Q: What is the target, and where is the site?

A: It is a bacterial protein containing a DUF2237 domain. The site consists mostly of loops, with a mix of aromatic and polar side chains. All structures and binding outcomes here are computed predictions, not measurements.

Q: The target sequence is: MNDVKNVFGEKLIGCCTDPMTGFYRDGYCRTSPADTGTHVVCAVMTEEFLDYTKSKGNDLSTPIPAYQFPGLKPGDKWCLCVNRWLEAEKAGVAPFIDLEATDQKALQYTSIHVLKTYAI

The starting binder is a nanobody, numbered sequentially rather than by an antibody scheme: EVQLVESGGGLVQPGRSLTLSCAASGFTISTNTMGWYRQAPGKQRELVAAIGRDGTDYADSVKGRFTISRDNAKNSIYLQMNSLRPEDTALYYCAASVNEWIPFGYWGQGTQVTVSS

Predicted complex (target, then binder):
């Protein structure tokens, strides 16, 4: 029902439903004023990124059964916090991005030119 | 152990109001992202309202009728539901984010709201 646009100004498509991602746990990398993490970047996990971001306090690889979170593996898609993606990009370990599934609000934090260099 | 306990559901007539409560234990809600979801029979679970550090969000179907709020002293959130309609009938769940990377990881068992004449 919400008409959310991706970074190309087109209708936002779903990122992933297995594992179920998104700030609202609905598979979409969309955000709102309630989302302080700005979970807008639909990224494809790599072992390198998962290890790096865990070392920075963002552990996406360890299962948390109480959260119904299975832990992410290389190849999984996930709606990353935009600042976690940028942190990894500055460190040279950023994962590639599904730009059609990435909310245009990411452009408040970085440029389309930067994002396109990581497009899958 | 994180627990979320919903209360305040019941059977009400259309046009009436209800207030749902969700008491959290095992963590301090402070500025954590919290929310209300609902699931009607035969439908997928949907977001109703969310509250975070700096703002709120509402499903379009409830905007102007429902209000989410937080009381840190009681470690609780609330959903004020006004002008209830039969389509608001559902099991209402409280949900919480206790870390930034896995939003809405904890869920209560739900409280039933039935709007019927």
């Amino acid at each position: 029902m919400n008409d959310v646009k991706n970074v190309f100004g087109e209708k936002l498509i779903g990122c992933c439903t297995d594992p179920m991602t998104g700030f609202y746990r609905d598979g979409y990398c969309r955000t709102s004023p309630a989302d302080t993490g700005t979970h807008v970047v639909c990224a494809v996990m790599t072992e390198e990124f998962l290890d790096y971001t865990k070392s920075k306090g963002n552990d996406l690889s360890t299962p948390i059964p109480a959260y119904q979170f299975p832990g992410l593996k290389p190849g999984d898609k996930w709606c990353l916090c935009v600042n976690r993606w940028l942190e990894a990009e500055k460190a040279g370990v950023a994962p590639f991005i599904d730009l059609e599934a990435t909310d245009q609000k990411a452009l408040q934090y970085t440029s389309i030119h930067v994002l396109k260099t990581y497009a899958i | 152990e994180v627990q979320l306990v919903e209360s305040g559901g019941g059977l009400v007539q259309p046009g009436r109001s209800l207030t749902l409560s969700c008491a959290a234990s095992g963590f301090t809600i402070s500025t954590n992202t919290m929310g209300w979801y609902r699931q009607a029979p035969g439908k997928q679970r949907e977001l109703v309202a969310a509250i975070g550090r700096d703002g709120t969000d509402y499903a379009d179907s409830v905007k102007g009728r429902f209000t989410i709020s937080r009381d840190n002293a009681k470690n609780s959130i609330y959903l004020q539901m006004n002008s209830l309609r039969p389509e608001d009938t559902a099991l209402y769940y409280c949900a919480a984010s206790v870390n930034e990377w896995i939003p809405f990881g904890y869920w209560g068992q739900g409280t039933q709201v039935t709007v019927s004449s």

What does S97I do in the binder's CDR3 loop, where Ser97 has no steady target contact?

A: The mutant greatly underperforms the starting design, our baseline, in silico. No reliable binding pose emerges, perhaps because a branched side chain disturbs the loop.

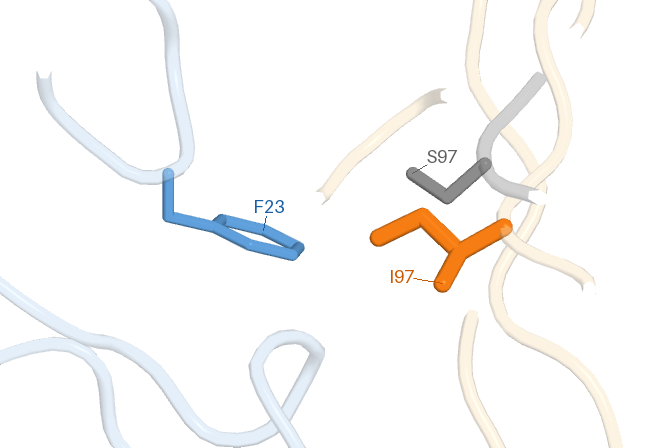
S97I near target Phe23, with the old side chain gray, the new one orange and the target blue. Only one of the repeated predictions is pictured each time, with dashes for its possible hydrogen bonds; the text follows the consensus of the predictions, so the two can differ.

Q: In CDR2, Asp57 hydrogen-bonds to target Tyr24 and rests against it and Ser32. What about D57Y?

A: By the score it is far inferior, and its placement is uncertain. A bulky ring probably cannot reproduce aspartate's short polar link.

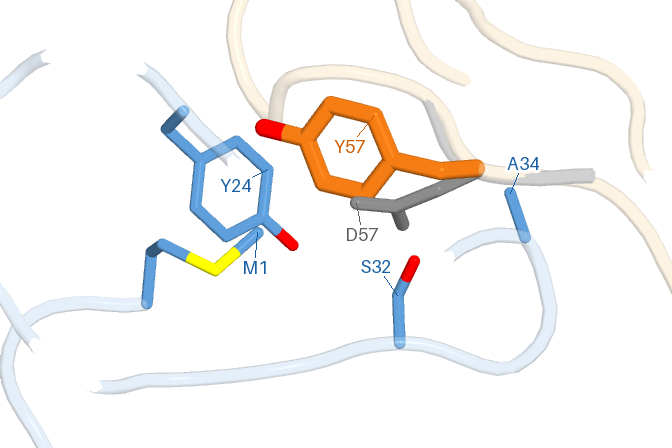
D57Y with target Tyr24, Ser32 and Ala34.

Q: F104Y adds a hydroxyl in CDR3. Phe104 lies against target Phe23 and Tyr24, and its backbone hydrogen-bonds to Arg25. What follows?

A: It underperforms badly in silico, with no convincing pose. The hydroxyl may be hard to accommodate among those rings.

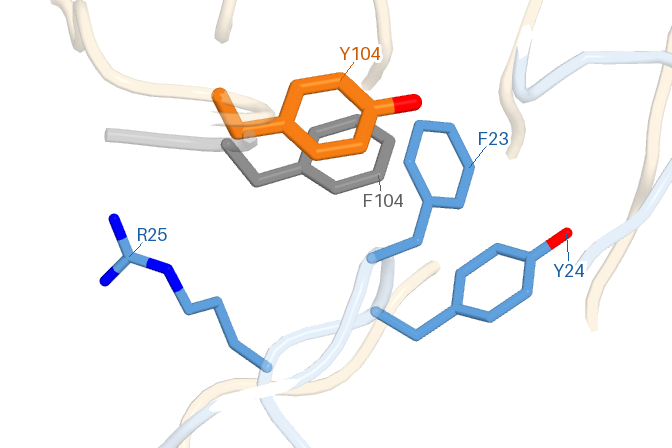
F104Y beside target Phe23, Tyr24 and Arg25.

Q: And W101Y? This CDR3 tryptophan touches target Gly57, Asn58 and Leu60 and hydrogen-bonds to the Asp59 backbone.

A: This mutant outperforms the baseline in silico and replaces it. Tyr101 keeps only the Asn58 contact. Elsewhere, binder Ala50 meets target Tyr24, binder Asn99 meets Tyr67, and binder Asp57 forms a salt bridge with Arg30, while binder Pro103 leaves His39. The smaller ring may let the interface resettle.

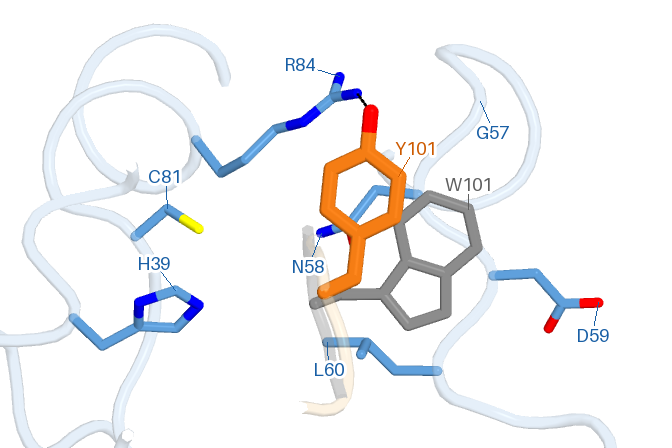
W101Y among target Gly57, Asn58, Asp59 and Leu60.

Q: What if A50E changes that CDR2 alanine beside target Tyr24?

A: The result is inferior by the score and cannot be placed reliably. A longer, charged side chain probably suits this close contact poorly.

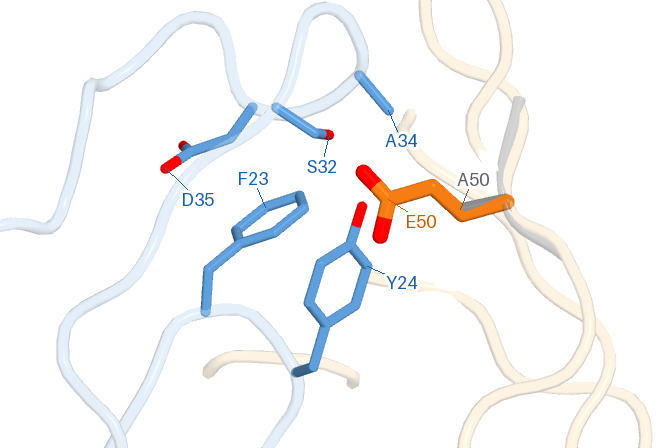
A50E laid onto the earlier design's pose, near target Phe23, Tyr24 and Asp35.

Q: Y101D replaces the ring touching target Asn58 with a short acid. How does it fare?

A: It is far superior by the score and becomes the baseline. Asp101 still touches Asn58 and adds a salt bridge to target Arg84, a likely source of the gain. The backbones of binder Val98 and Asn99 now hydrogen-bond to target Tyr67, and binder Glu100 bonds to the target's Gly37 backbone. Binder Asp57 loses its salt bridge, and Phe104 its bond to target Arg25.

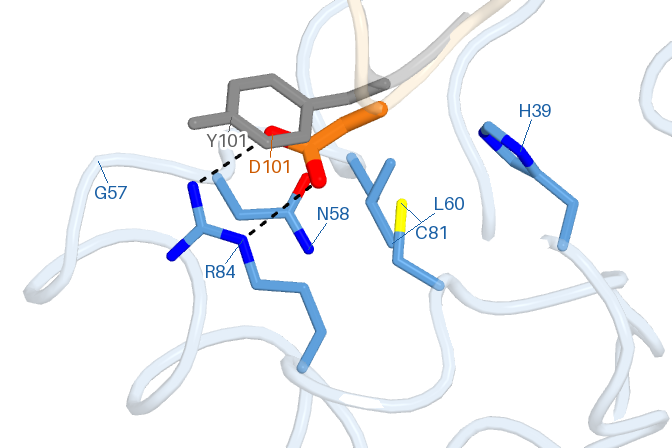
Y101D with target Asn58 and Arg84.

Q: Ile102 in CDR3 contacts target Leu60, Tyr67 and Phe69, with a backbone hydrogen bond to Tyr67. What does I102P do?

A: In silico, it underperforms by a wide margin. Pro102 touches target Ile64, Tyr67 and Phe69, but loses Leu60 and the hydrogen bond. Binder Tyr37 and Ala50 also lose their links to target Tyr24. Proline is rigid and lacks a backbone NH, so it may reshape the loop.

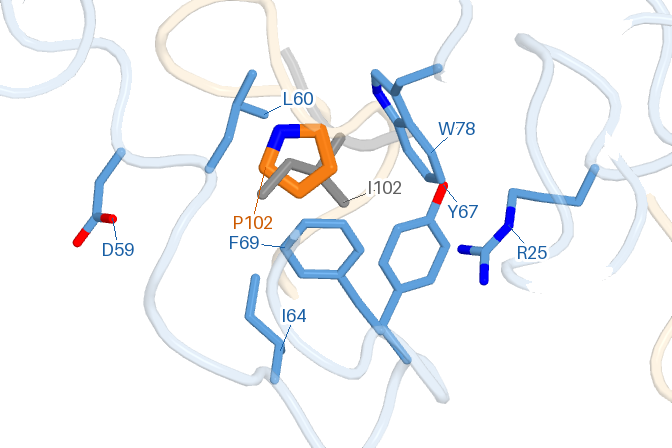
I102P among target Leu60, Ile64, Tyr67 and Phe69.

Q: In CDR1, Thr33 leans on target Phe23 and hydrogen-bonds to the Ala34 backbone. How does T33G compare?

A: It is much inferior by the score. Gly33 makes no steady contact, and binder Glu100 loses its bond to target Gly37. Lost packing or added flexibility could be responsible.

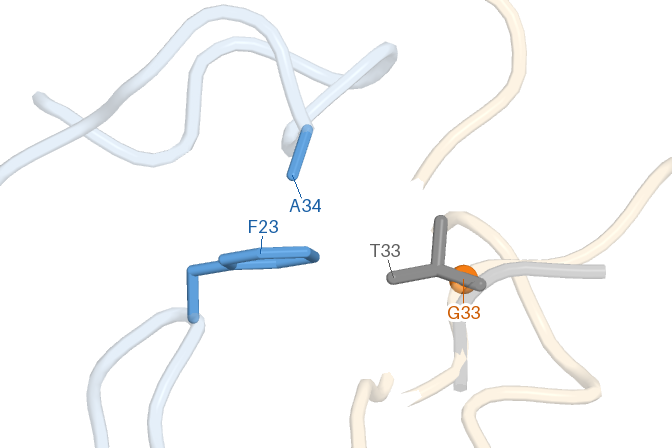
T33G beside target Phe23 and Ala34.

Q: And T33V, at the same threonine by target Phe23 and Ala34?

A: It is about level by the score, so the baseline keeps threonine. Valine retains the Phe23 contact, though the same hydrogen bonds vanish as with glycine. This suggests that side-chain bulk matters more here than the hydroxyl.

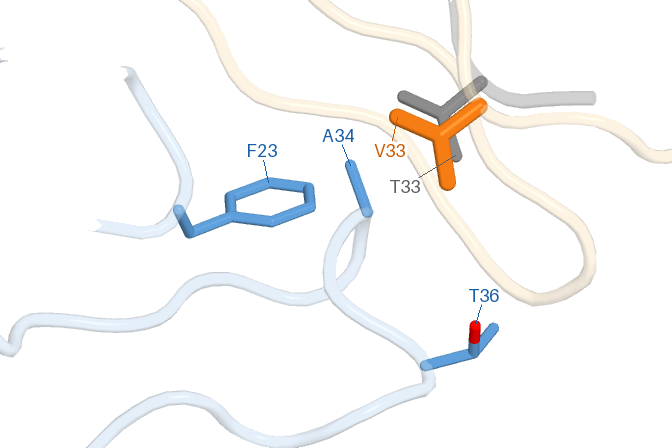
T33V near target Phe23, Ala34 and Thr36.

Q: What comes of D101P, given that Asp101 touches target Asn58 and pairs with Arg84?

A: The mutant underperforms heavily in silico and has no dependable pose. Proline removes the charge and constrains the backbone, and either could hurt.

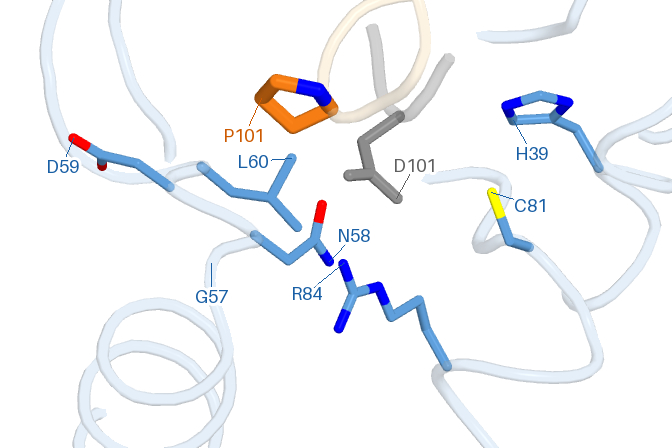
D101P with target Asn58 and Arg84.

Q: Gly55 in CDR2 only grazes target Pro33 and Ala34. What about G55W?

A: By the score, it is far inferior. The complex becomes uncertain, possibly because the turn needs glycine's flexibility or lacks room for tryptophan.

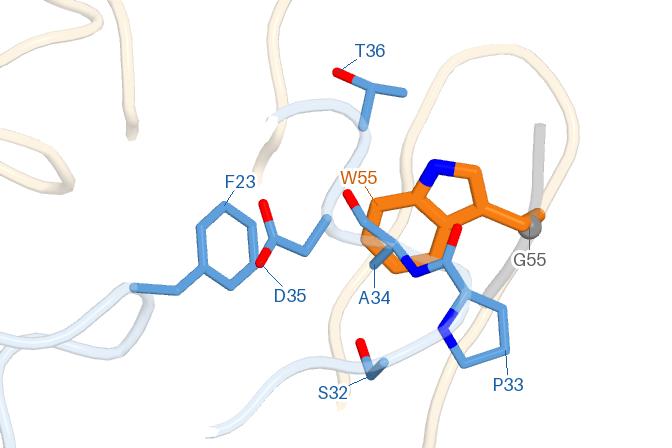
G55W laid onto the earlier design's pose, near target Pro33 and Ala34.

Q: A96I enlarges a CDR3 residue that just brushes target Tyr67. What happens?

A: It strongly underperforms in silico. Ile96 has no steady partner. Binder Arg53 and Gly55 gain backbone bonds to target Thr36 and Pro33, but binder Thr33, Ala50 and Val98 lose interactions. The added bulk may shift the loops indirectly.

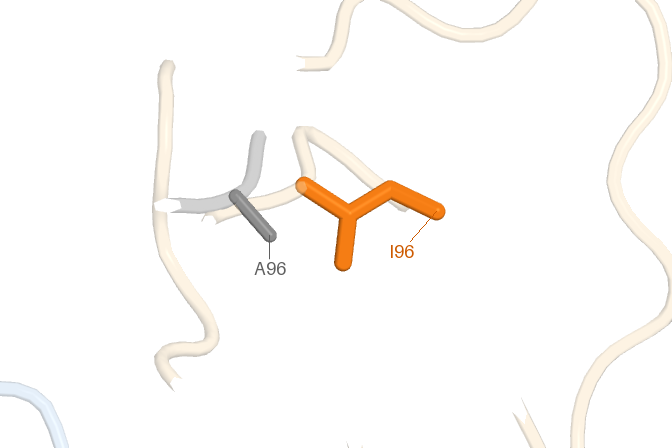
A96I, with no target residue close enough to be drawn.

Q: Pro103 in CDR3 sits against target Phe23 and His39, its backbone bonded to Arg25. How does P103W do?

A: This mutant is greatly inferior by the score, with no trustworthy pose. Tryptophan may be too large, and proline may help shape the loop.

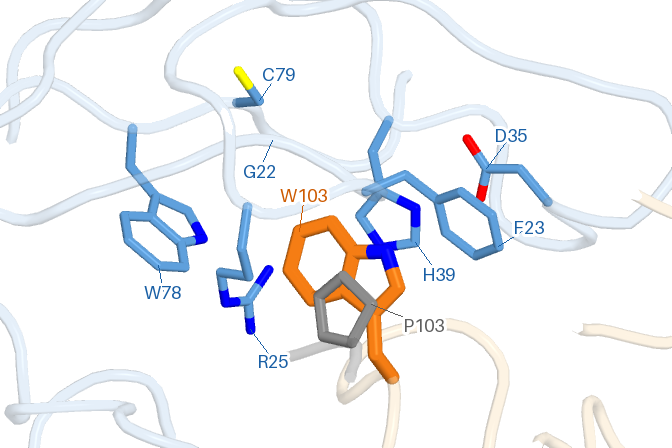
P103W among target Phe23, Arg25, His39 and Trp78.

Q: And G105K, where CDR3 skims target Arg25, Ala66, Tyr67 and Gln68?

A: In silico, it underperforms sharply. Lys105 reaches target Ile64, and CDR1 and CDR2 gain contacts, but binder Tyr37 and Ala50 lose their links to target Tyr24, and binder Val98 its bond to Tyr67. The long side chain may tilt the binder.

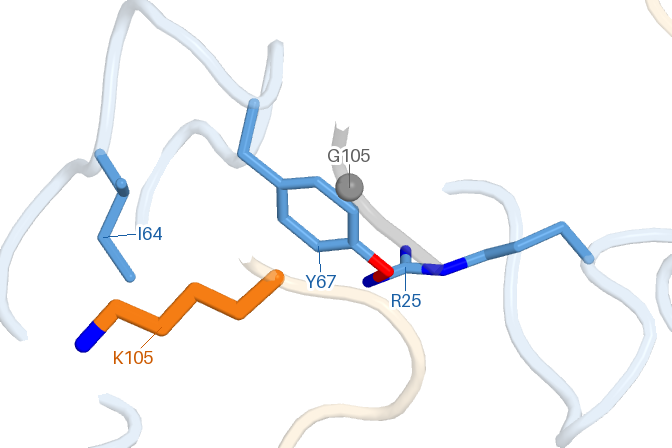
G105K near target Arg25, Ile64 and Tyr67.

Q: What does P103Y do to the proline that touches target Phe23, His39 and Arg25?

A: It leaves the design far inferior by the score. Tyr103 touches those residues plus target Gly22 and Trp78, and hydrogen-bonds to Thr21 and the Gly22 and Cys79 backbones. Yet binder Ala50 leaves target Tyr24, and binder Val98 leaves Tyr67. The large ring seems to gain local contacts at the expense of the wider fit.

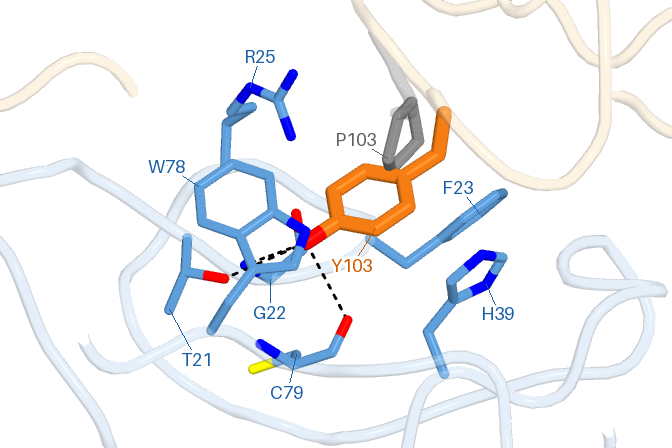
P103Y with target Thr21, Gly22, Trp78 and Cys79.

Q: How does F104Y fare on this baseline, where Phe104 touches target Phe23 and Tyr24?

A: Again it underperforms greatly in silico. Tyr104 keeps only Phe23, and binder Ala50, Asn99 and Glu100 lose interactions too. Both backgrounds suggest that the hydroxyl fits poorly.

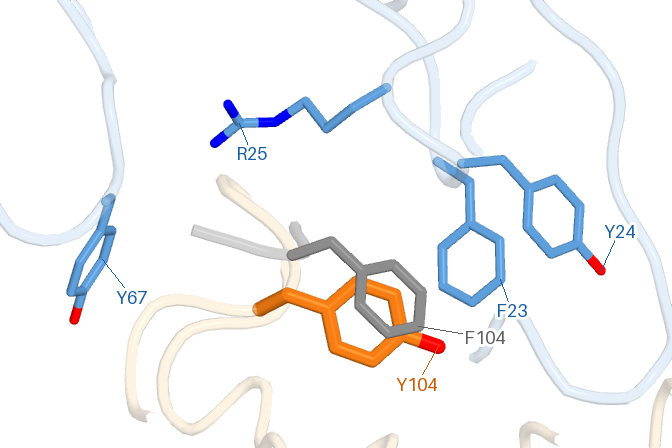
F104Y beside target Phe23, Tyr24, Arg25 and Tyr67.

Q: Binder Ser97 now lightly touches target Tyr67. What about S97Y?

A: It is much inferior by the score, with no clear pose. The contacts do not explain this, though together with S97I it suggests little room for bulk.

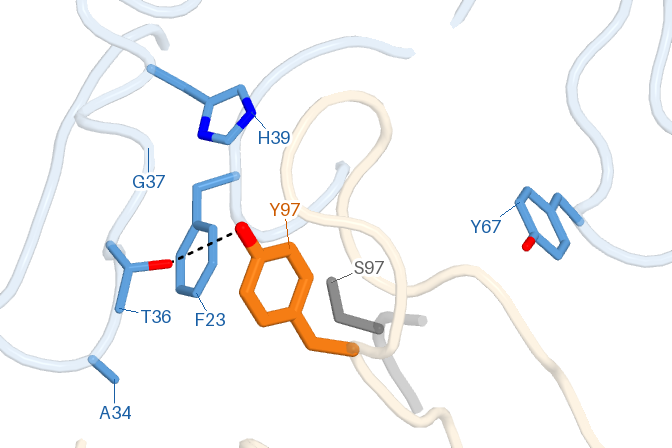
S97Y near target Phe23, His39 and Tyr67.

Q: Which design is best overall?

A: The baseline reached through W101Y and then Y101D, a net edit of W101D. It far outperforms the start in silico, and its interface is predicted with confidence. Its sequence is: EVQLVESGGGLVQPGRSLTLSCAASGFTISTNTMGWYRQAPGKQRELVAAIGRDGTDYADSVKGRFTISRDNAKNSIYLQMNSLRPEDTALYYCAASVNEDIPFGYWGQGTQVTVSS

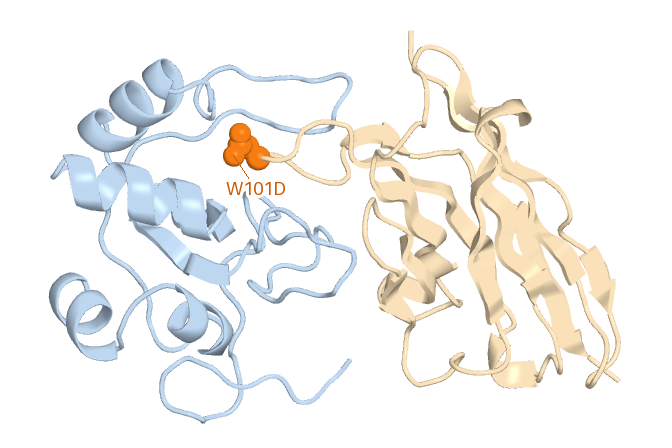
The whole final complex, with the target pale blue, the binder pale orange and the changed side chain, Asp101, as orange spheres.

Q: What does this target want from a binder?

A: The predictions favor close packing around two aromatic patches. Target Phe23 and Tyr24 take binder Thr33, Leu47, Ala50, Pro103 and Phe104, with hydrogen bonds from binder Tyr37 and Asp57. Target Tyr67 takes binder Val98, Asn99, Ile102 and Tyr106, helped by backbone hydrogen bonds. At binder position 101, a short acid that can pair with target Arg84 is favored over either aromatic residue tried.

They also favor a small branched residue at binder position 33, aspartate at 57, hydrophobic isoleucine at 102, proline at 103 and a ring without a hydroxyl at 104. They argue against proline at 101 or 102, glycine at 33, large rings at 57 or 103, and the larger residues tried at 50, 55, 96, 97 and 105. Extra contacts do not appear to help predicted binding when the hold on target Tyr24 and Tyr67 loosens.